# A minibinder against a phage tail tube protein

The target is a phage tail tube protein from the FCB group.

Target sequence: MADFDDVGGVFELKVNGVLYNLKGQPTIELGGPTREPVLGPDGRLHGYKVVGNNPGKISGTITDTNSLDLVELQQLKDATVTVQKPNGKTVVLDHACFSIVASESGEEGEVSFEFQGPPAKEQK

Starting binder: SLRRLRKLSKKDFERLYRAVRKPARRLGVSEIDARNLVMILYLENRKMARRGETEDAFDRAIQEMIARFKDPKLKRIFKLAYRVHKRRYMN

Folding the sequences together gives this model.
Amino acid sequence: MADFDDVGGVFELKVNGVLYNLKGQPTIELGGPTREPVLGPDGRLHGYKVVGNNPGKISGTITDTNSLDLVELQQLKDATVTVQKPNGKTVVLDHACFSIVASESGEEGEVSFEFQGPPAKEQK
Amino acid sequence: SLRRLRKLSKKDFERLYRAVRKPARRLGVSEIDARNLVMILYLENRKMARRGETEDAFDRAIQEMIARFKDPKLKRIFKLAYRVHKRRYMN
């Protein structure tokens, strides 16, 4: 088994507990509040205000899929998506919407995907 | 038909989606789900068309996929998408 330290490591994707084969590294956006500085009349920082709340997103490419796998995946509703990172931390995106990201996927059996939901959490 | 399957374009995908959008909404099938259903049909079309497969072979593949849907609303919209595909792009 190859050591994954210097090549970006191994990411594991599960959707409702079912393991899917990632091609390469997924993109993870935890989401959450966007803050902007609040300056006082003297130009000094008084604090921060929340100006947005961003969705959690996990996207990437899965491989070794066939059309029947996509039918099964399509029927999963309100998904819990987890990504195990090589550093041992796990990203959890609950209540996710699944989308097959259309495009000319490169090779047969490769499907680009995106899950979106409320802000994701990273667990130790 | 033993004709070779016509490869769908991205514009064809959008036309198929637009054809099922209202029926999907009326059945309570979300926009995301409706798009995914059409995408599944689209991806299988492009795979089989790239391989030079016939319309009959494509029909058999799609019928197998239809049989695997358990959610009756998703199945119904997927079948509608395929019916539109046949009407517009197949003999």

Structures here are predicted, and every verdict on binding is computed from their interfaces rather than measured.

## Helices 2 and 3 of the binder

The first mutant combines Lys10Arg and Ile40Leu. Binder Lys10 has no steady contact, while Ile40 rests against target Leu70, Val71 and Gln74. The mutant ranks lower than the starting design, which remains the reference. Leu40 keeps those partners, but binder Asp33 and Leu37 lose hold of Gln74, suggesting that a differently branched side chain may shift helix 2.

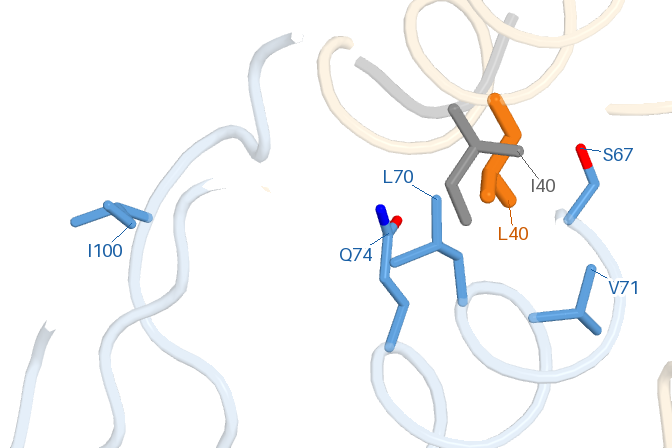
Ile40Leu beside target Leu70, Val71 and Gln74, with the old side chain gray, the new one orange and target residues blue. Dashes in these pictures mark polar contacts in a single prediction; only those that persist from model to model count as bonds in the text.

Lys10Glu, Met39Asn, Met65Ile and Arg68His come together. Met39 lies on target Ile100 and Ala102, Met65 covers Ser67, Leu68 and Val71, and Arg68 touches Leu68 while its backbone hydrogen-bonds to Gln75. The calculation strongly disfavors this mutant. Asn39 leaves Ile100, Ile65 reaches only Ser67, and His68 lacks the Gln75 bond. Lost nonpolar cover may matter, though no edit is isolated.

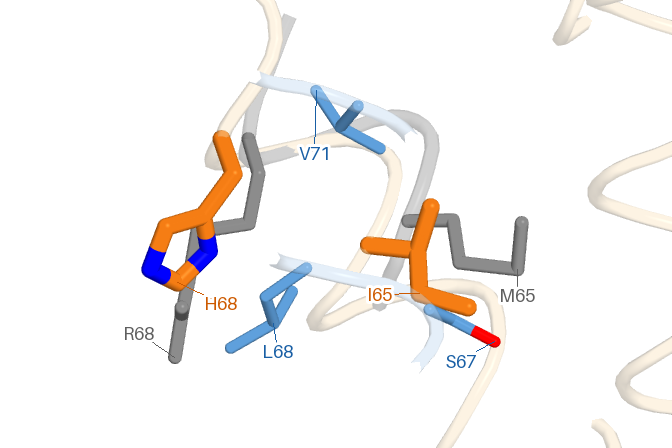
Arg68His and Met65Ile near target Ser67, Leu68 and Val71.

Met65Tyr changes the same helix 3 methionine, and Lys70Glu a loop residue whose backbone bonds to target Gln75. The pair is predicted to be very harmful. Tyr65 touches only target Val71, while Glu70 keeps the backbone bond. The ring may fit poorly, or the acid may be unwelcome on this acidic target.

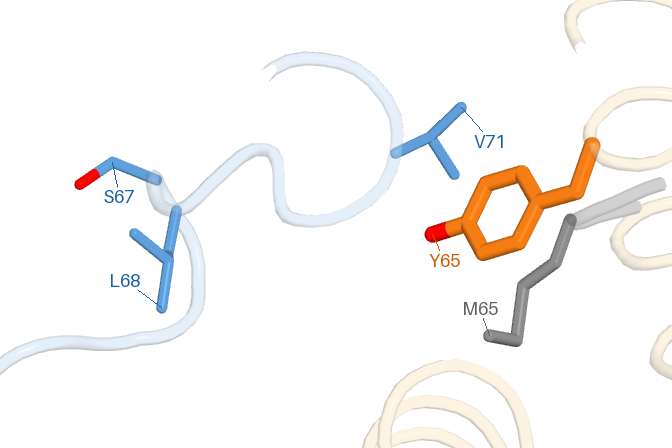
Met65Tyr near target Ser67, Leu68 and Val71.

## The target's strand edge and its surroundings

Asn36Asp accompanies Lys70Ala. Binder Asn36, on helix 2, hydrogen-bonds to target Gln74 and to the backbone of Phe98 and Ile100. By the model, the mutant is far less likely to bind, and it cannot be placed reliably. An amide both donates and accepts hydrogen bonds, whereas aspartate only accepts, which probably suits this stretch of backbone poorly.

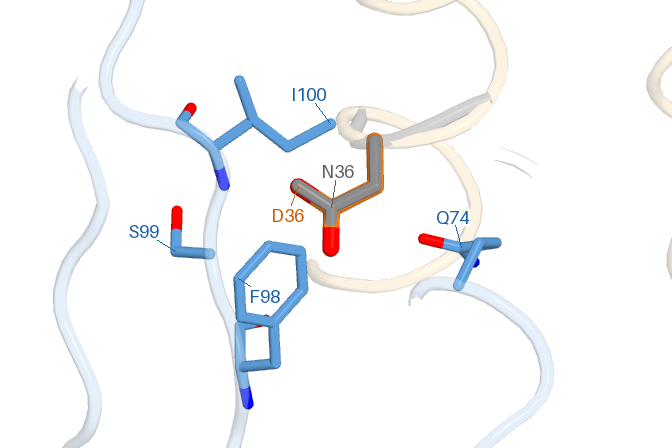
Asn36Asp laid onto the reference pose, with target Gln74 and Phe98 to Ile100.

The next mutant carries Asn36Glu, Ile40Ala, Met65Phe and Phe69Leu. Phe69, in the loop after helix 3, lies against target Val71 and Gln75, so these edits reach both the strand bonds and the packing around Val71. It ranks far lower, with no dependable binding arrangement. Too much changes to blame any one edit.

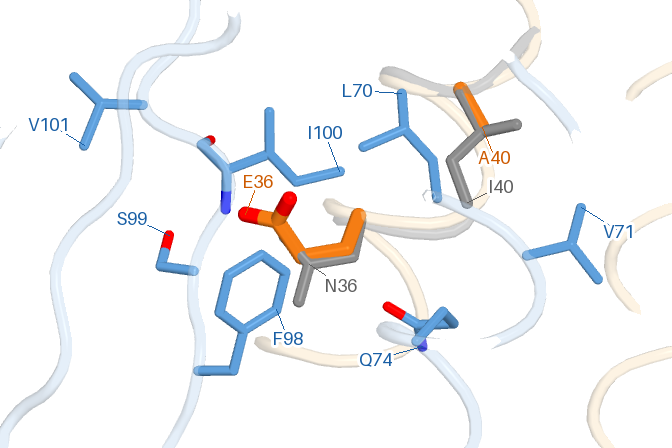
Asn36Glu and Ile40Ala laid onto the reference pose, near target Leu70, Val71, Gln74 and Phe98 to Val101.

Asn36Asp returns with Arg51Ser, which replaces the salt-bridge partner of target Glu108. The calculation heavily disfavors the combination and leaves its position uncertain. Serine cannot form that bridge, but the recurrence of this result with a different companion edit points toward Asp36.

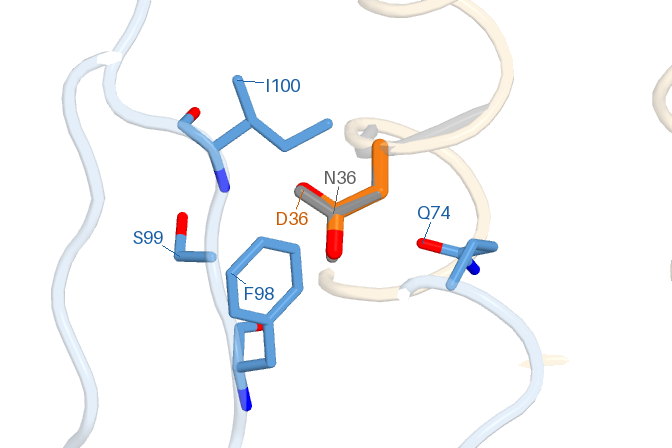
Asn36Asp laid onto the reference pose, facing target Gln74, Phe98, Ser99 and Ile100.

Lys47Tyr and Phe69Trp replace a lysine lying against target Glu108 and the ring that meets Val71 and Gln75. Binding is much less likely, by the model, which finds no convincing placement. Tryptophan may be too bulky, or the positive charge near Glu108 may be missed.

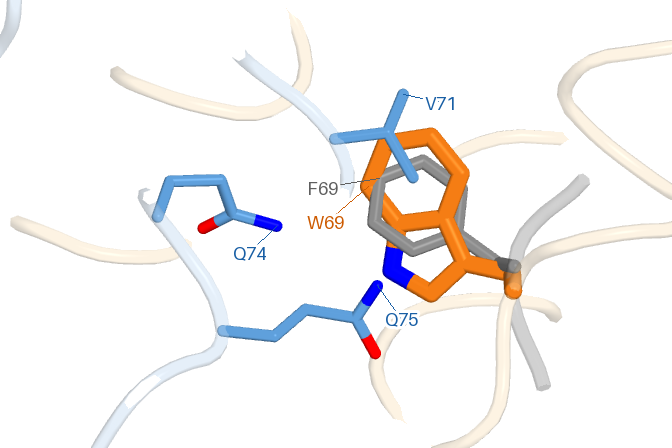
Phe69Trp beside target Val71, Gln74 and Gln75.

Lys10Glu, at a position without steady contact, is paired with Asn36Glu at the strand-binding amide. These edits are predicted to do great harm, and the complex is poorly defined. Glu36 is the likelier cause, being longer than asparagine and unable to donate a side-chain hydrogen bond.

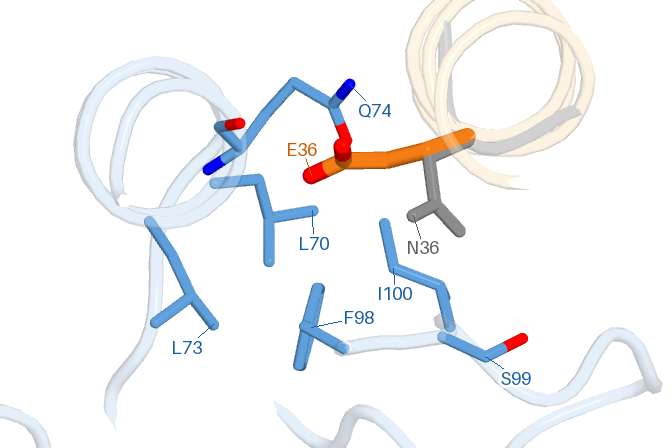
Asn36Glu laid onto the reference pose, near target Leu70, Leu73, Gln74 and Phe98 to Ile100.

Another mutant joins Glu44Ile, Arg46Val, Arg51Met and Phe69Met. Glu44 hydrogen-bonds to target Ser67, Arg46 grazes Glu104, Arg51 pairs with Glu108, and Phe69 covers Val71 and Gln75. It ranks below the reference. The hydrogen bond and salt bridge disappear, and Met69 only brushes its partners. Nonpolar replacements seem to offer these polar rim sites little.

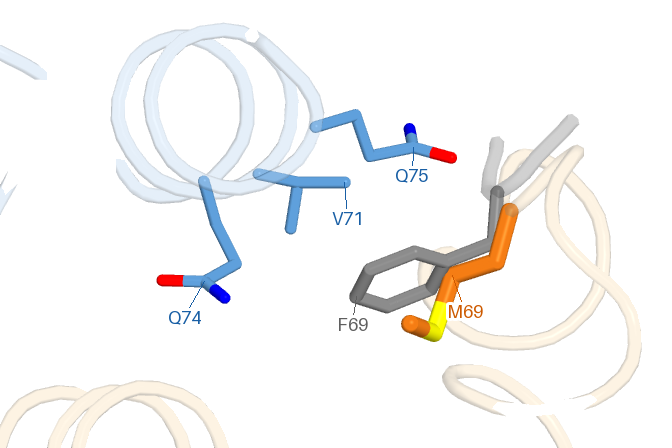
Phe69Met beside target Val71, Gln74 and Gln75.

Lys10Arg reappears with Ile40Val, shortening the side chain that spans target Leu70, Val71 and Gln74. The calculation disfavors it. Val40 reaches only Leu70, and binder Asp33 again loses its bonds to Gln74. Isoleucine's shape appears to matter, although both this mutant and the leucine one also carry Arg10.

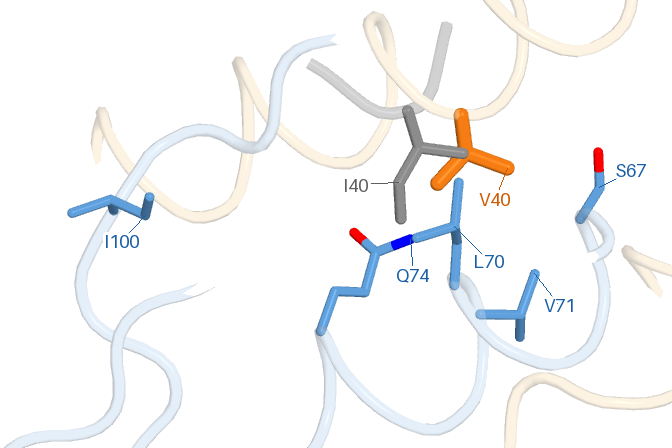
Ile40Val near target Leu70, Val71 and Gln74.

Asn36Asp is now combined with Arg68Ser, at the residue touching target Leu68 and Gln75. The mutant ranks far lower and has no trustworthy pose. Asp36 gives this result whatever accompanies it, strengthening the inference that the strand edge needs a donor.

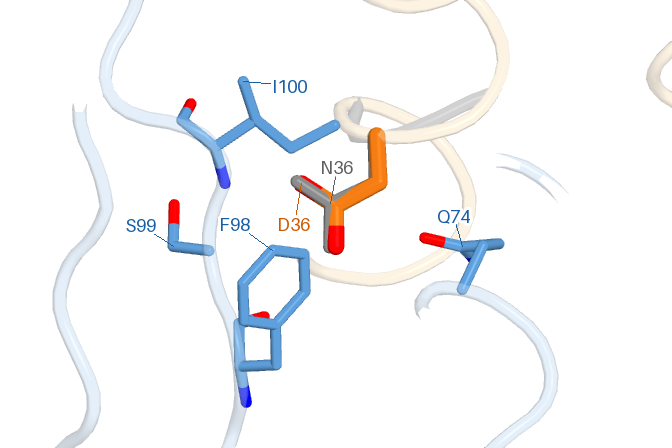
Asn36Asp laid onto the reference pose, against target Gln74 and Phe98 to Ile100.

## Around target Gln74 and Gln75

Arg68His and Lys70Arg alter residues whose backbones bond to target Gln75, with Arg68 also touching Leu68. The calculation favors this mutant, and it becomes the reference. Those contacts survive, and Arg70 adds a salt bridge to target Glu72. Arginine's reach and broad charged tip plausibly explain the gain, though His68 may contribute.

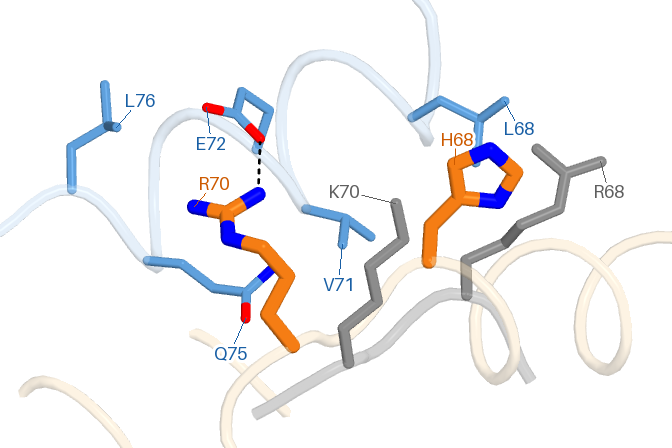
Arg68His and Lys70Arg near target Leu68, Val71, Glu72 and Gln75.

On this background come Asn36His, Leu37Met, Leu43Ile and Glu44Lys. Here Asn36 bonds to the backbone of target Ile100, Leu37 touches Gln74, Leu43 skims Leu70, and Glu44 bonds to Ser67. The set is predicted to be very harmful. His36, which can donate, keeps the Ile100 bond and adds one to Gln74, but Lys44 loses the Ser67 bond and binder Asp33 its backbone bond to Gln74. These shifts do not clearly explain so large a fall.

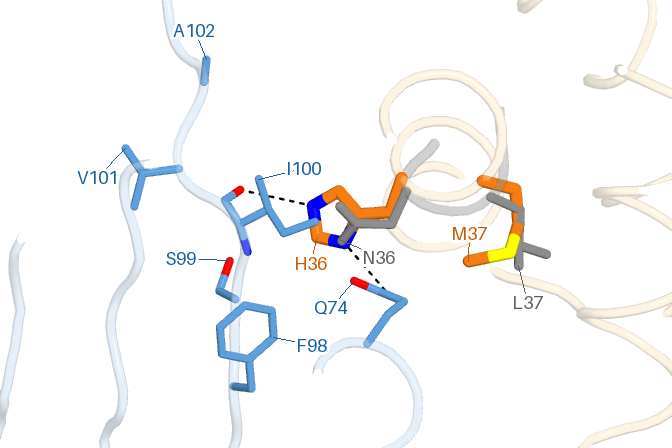
Asn36His and Leu37Met near target Gln74 and Phe98 to Ala102.

Val29Leu changes a loop residue with no steady contact, and Met65Ile one that now touches target Ser67 and Val71. This mutant is more likely to bind, by the model, and both edits carry forward. Ile65 meets only Ser67, Leu29 stays clear of the target, and binder Ile32 gains Ser99 while other packing is lost. The contacts leave the gain unexplained, but Ile65 is evidently tolerated despite the earlier result.

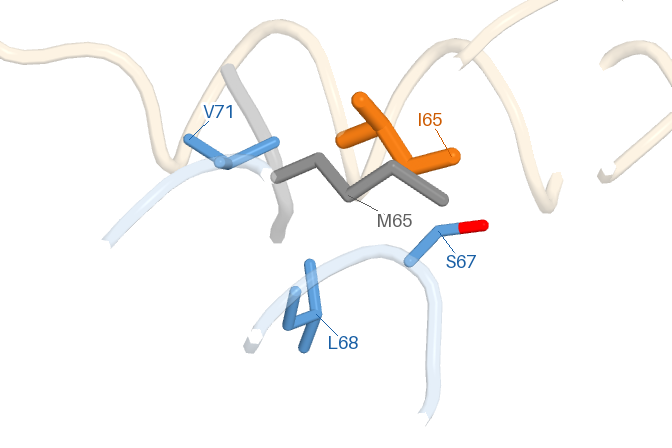
Met65Ile beside target Ser67, Leu68 and Val71.

Arg18Asn, Asp33Glu, Met39Ile and Leu74Tyr follow. Arg18 has no steady partner, Asp33 bonds to target Gln74, Met39 covers Ile100 and Ala102, and binder Leu74, on helix 4, lies against Gln74 and Gln75. The mutant ranks higher and becomes the reference. Glu33 keeps only its backbone bond, Ile39 preserves the packing, and Tyr74 adds a hydrogen bond to the backbone of target Gln74. A ring that packs while offering a hydroxyl may account for the gain, though it is not tested alone.

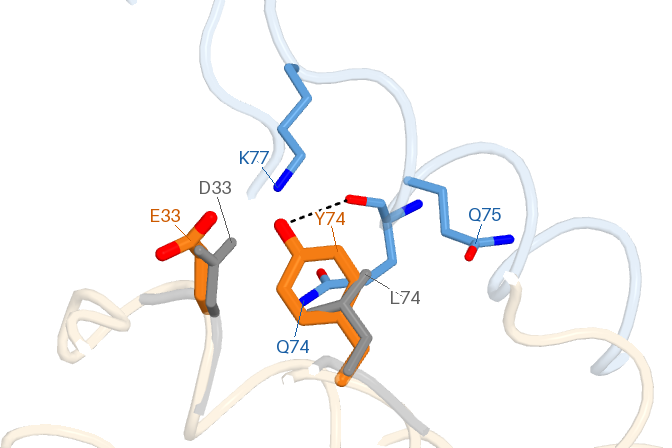
Leu74Tyr and Asp33Glu around target Gln74, Gln75 and Lys77.

## The patches at target Ile100 and Val71

Ile39Leu and Phe69Ile change the residues covering target Ile100 and Ala102, and Val71 and Gln75, respectively. The calculation disfavors them. Leu39 loses Ala102 and Ile69 loses Gln75, suggesting that coverage matters as well as nonpolar character.

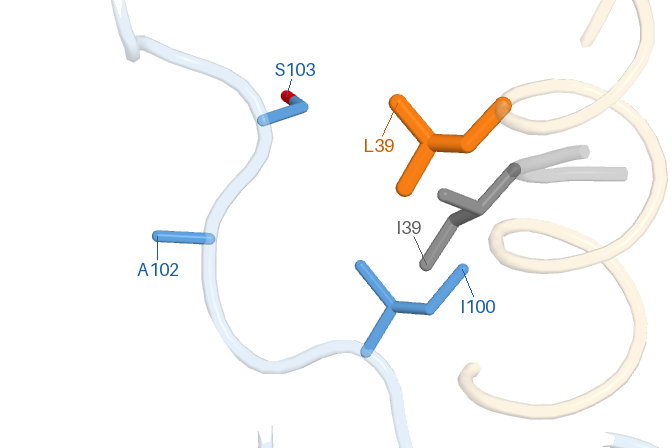
Ile39Leu near target Ile100, Ala102 and Ser103.

Phe69Asn and Arg70Gln replace that same ring and the arginine paired with target Glu72. The mutant is less likely to bind, by the model. Asn69 touches only Val71, while neutral Gln70 keeps the backbone bond to Gln75 but loses the salt bridge. Either loss could contribute.

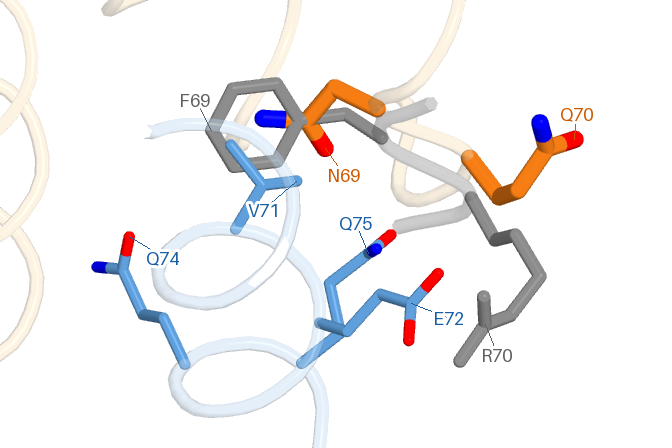
Phe69Asn and Arg70Gln near target Val71, Glu72, Gln74 and Gln75.

Asn36Leu and Ile40Trp replace the strand-binding amide and the isoleucine now seated on target Leu70, Val71 and Ile100. The result ranks far lower, without a credible placement. Leucine's side chain cannot hydrogen-bond, and tryptophan probably crowds the site.

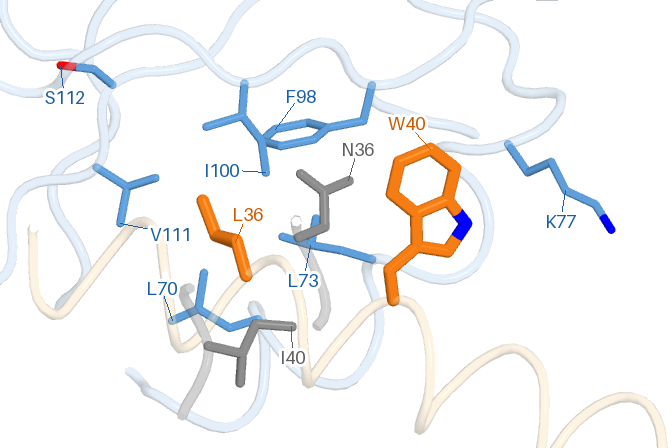
Asn36Leu and Ile40Trp laid onto the reference pose, near target Leu70, Leu73, Phe98, Ile100 and Val111.

## What the target wants

The best design carries Arg18Asn, Val29Leu, Asp33Glu, Met39Ile, Met65Ile, Arg68His, Lys70Arg and Leu74Tyr. It ranks far above the start, with a confidently predicted interface.

Final binder: SLRRLRKLSKKDFERLYNAVRKPARRLGLSEIEARNLVIILYLENRKMARRGETEDAFDRAIQEIIAHFRDPKYKRIFKLAYRVHKRRYMN

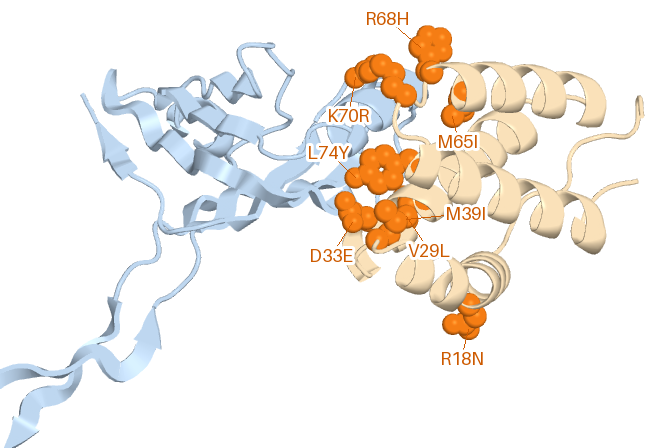
The final complex, with the target pale blue, the binder pale orange and side chains that differ from the start as orange spheres.

The predictions favor asparagine at binder position 36, bonding to target Gln74 and the backbone of Phe98 and Ile100. Beside it, they favor isoleucine at 40 against target Leu70 and Val71, and isoleucine or methionine at 39 across Ile100 and Ala102. Phe69 suits the surface of target Val71 and Gln75, while the binder backbone around it bonds to Gln75.

At the rim, the favored design matches polar partners: binder Arg70 with target Glu72, Arg51 and Lys47 with Glu108, Glu44 with Ser67, and Tyr74 with the backbone of Gln74.

The predictions argue against replacing binder Asn36, especially with an acid or leucine, against reshaping Ile40 or Phe69, against aromatic rings at 65, and against removing the positive charges facing target glutamates. Since every mutant combines edits, these preferences are inferences, best supported at position 36.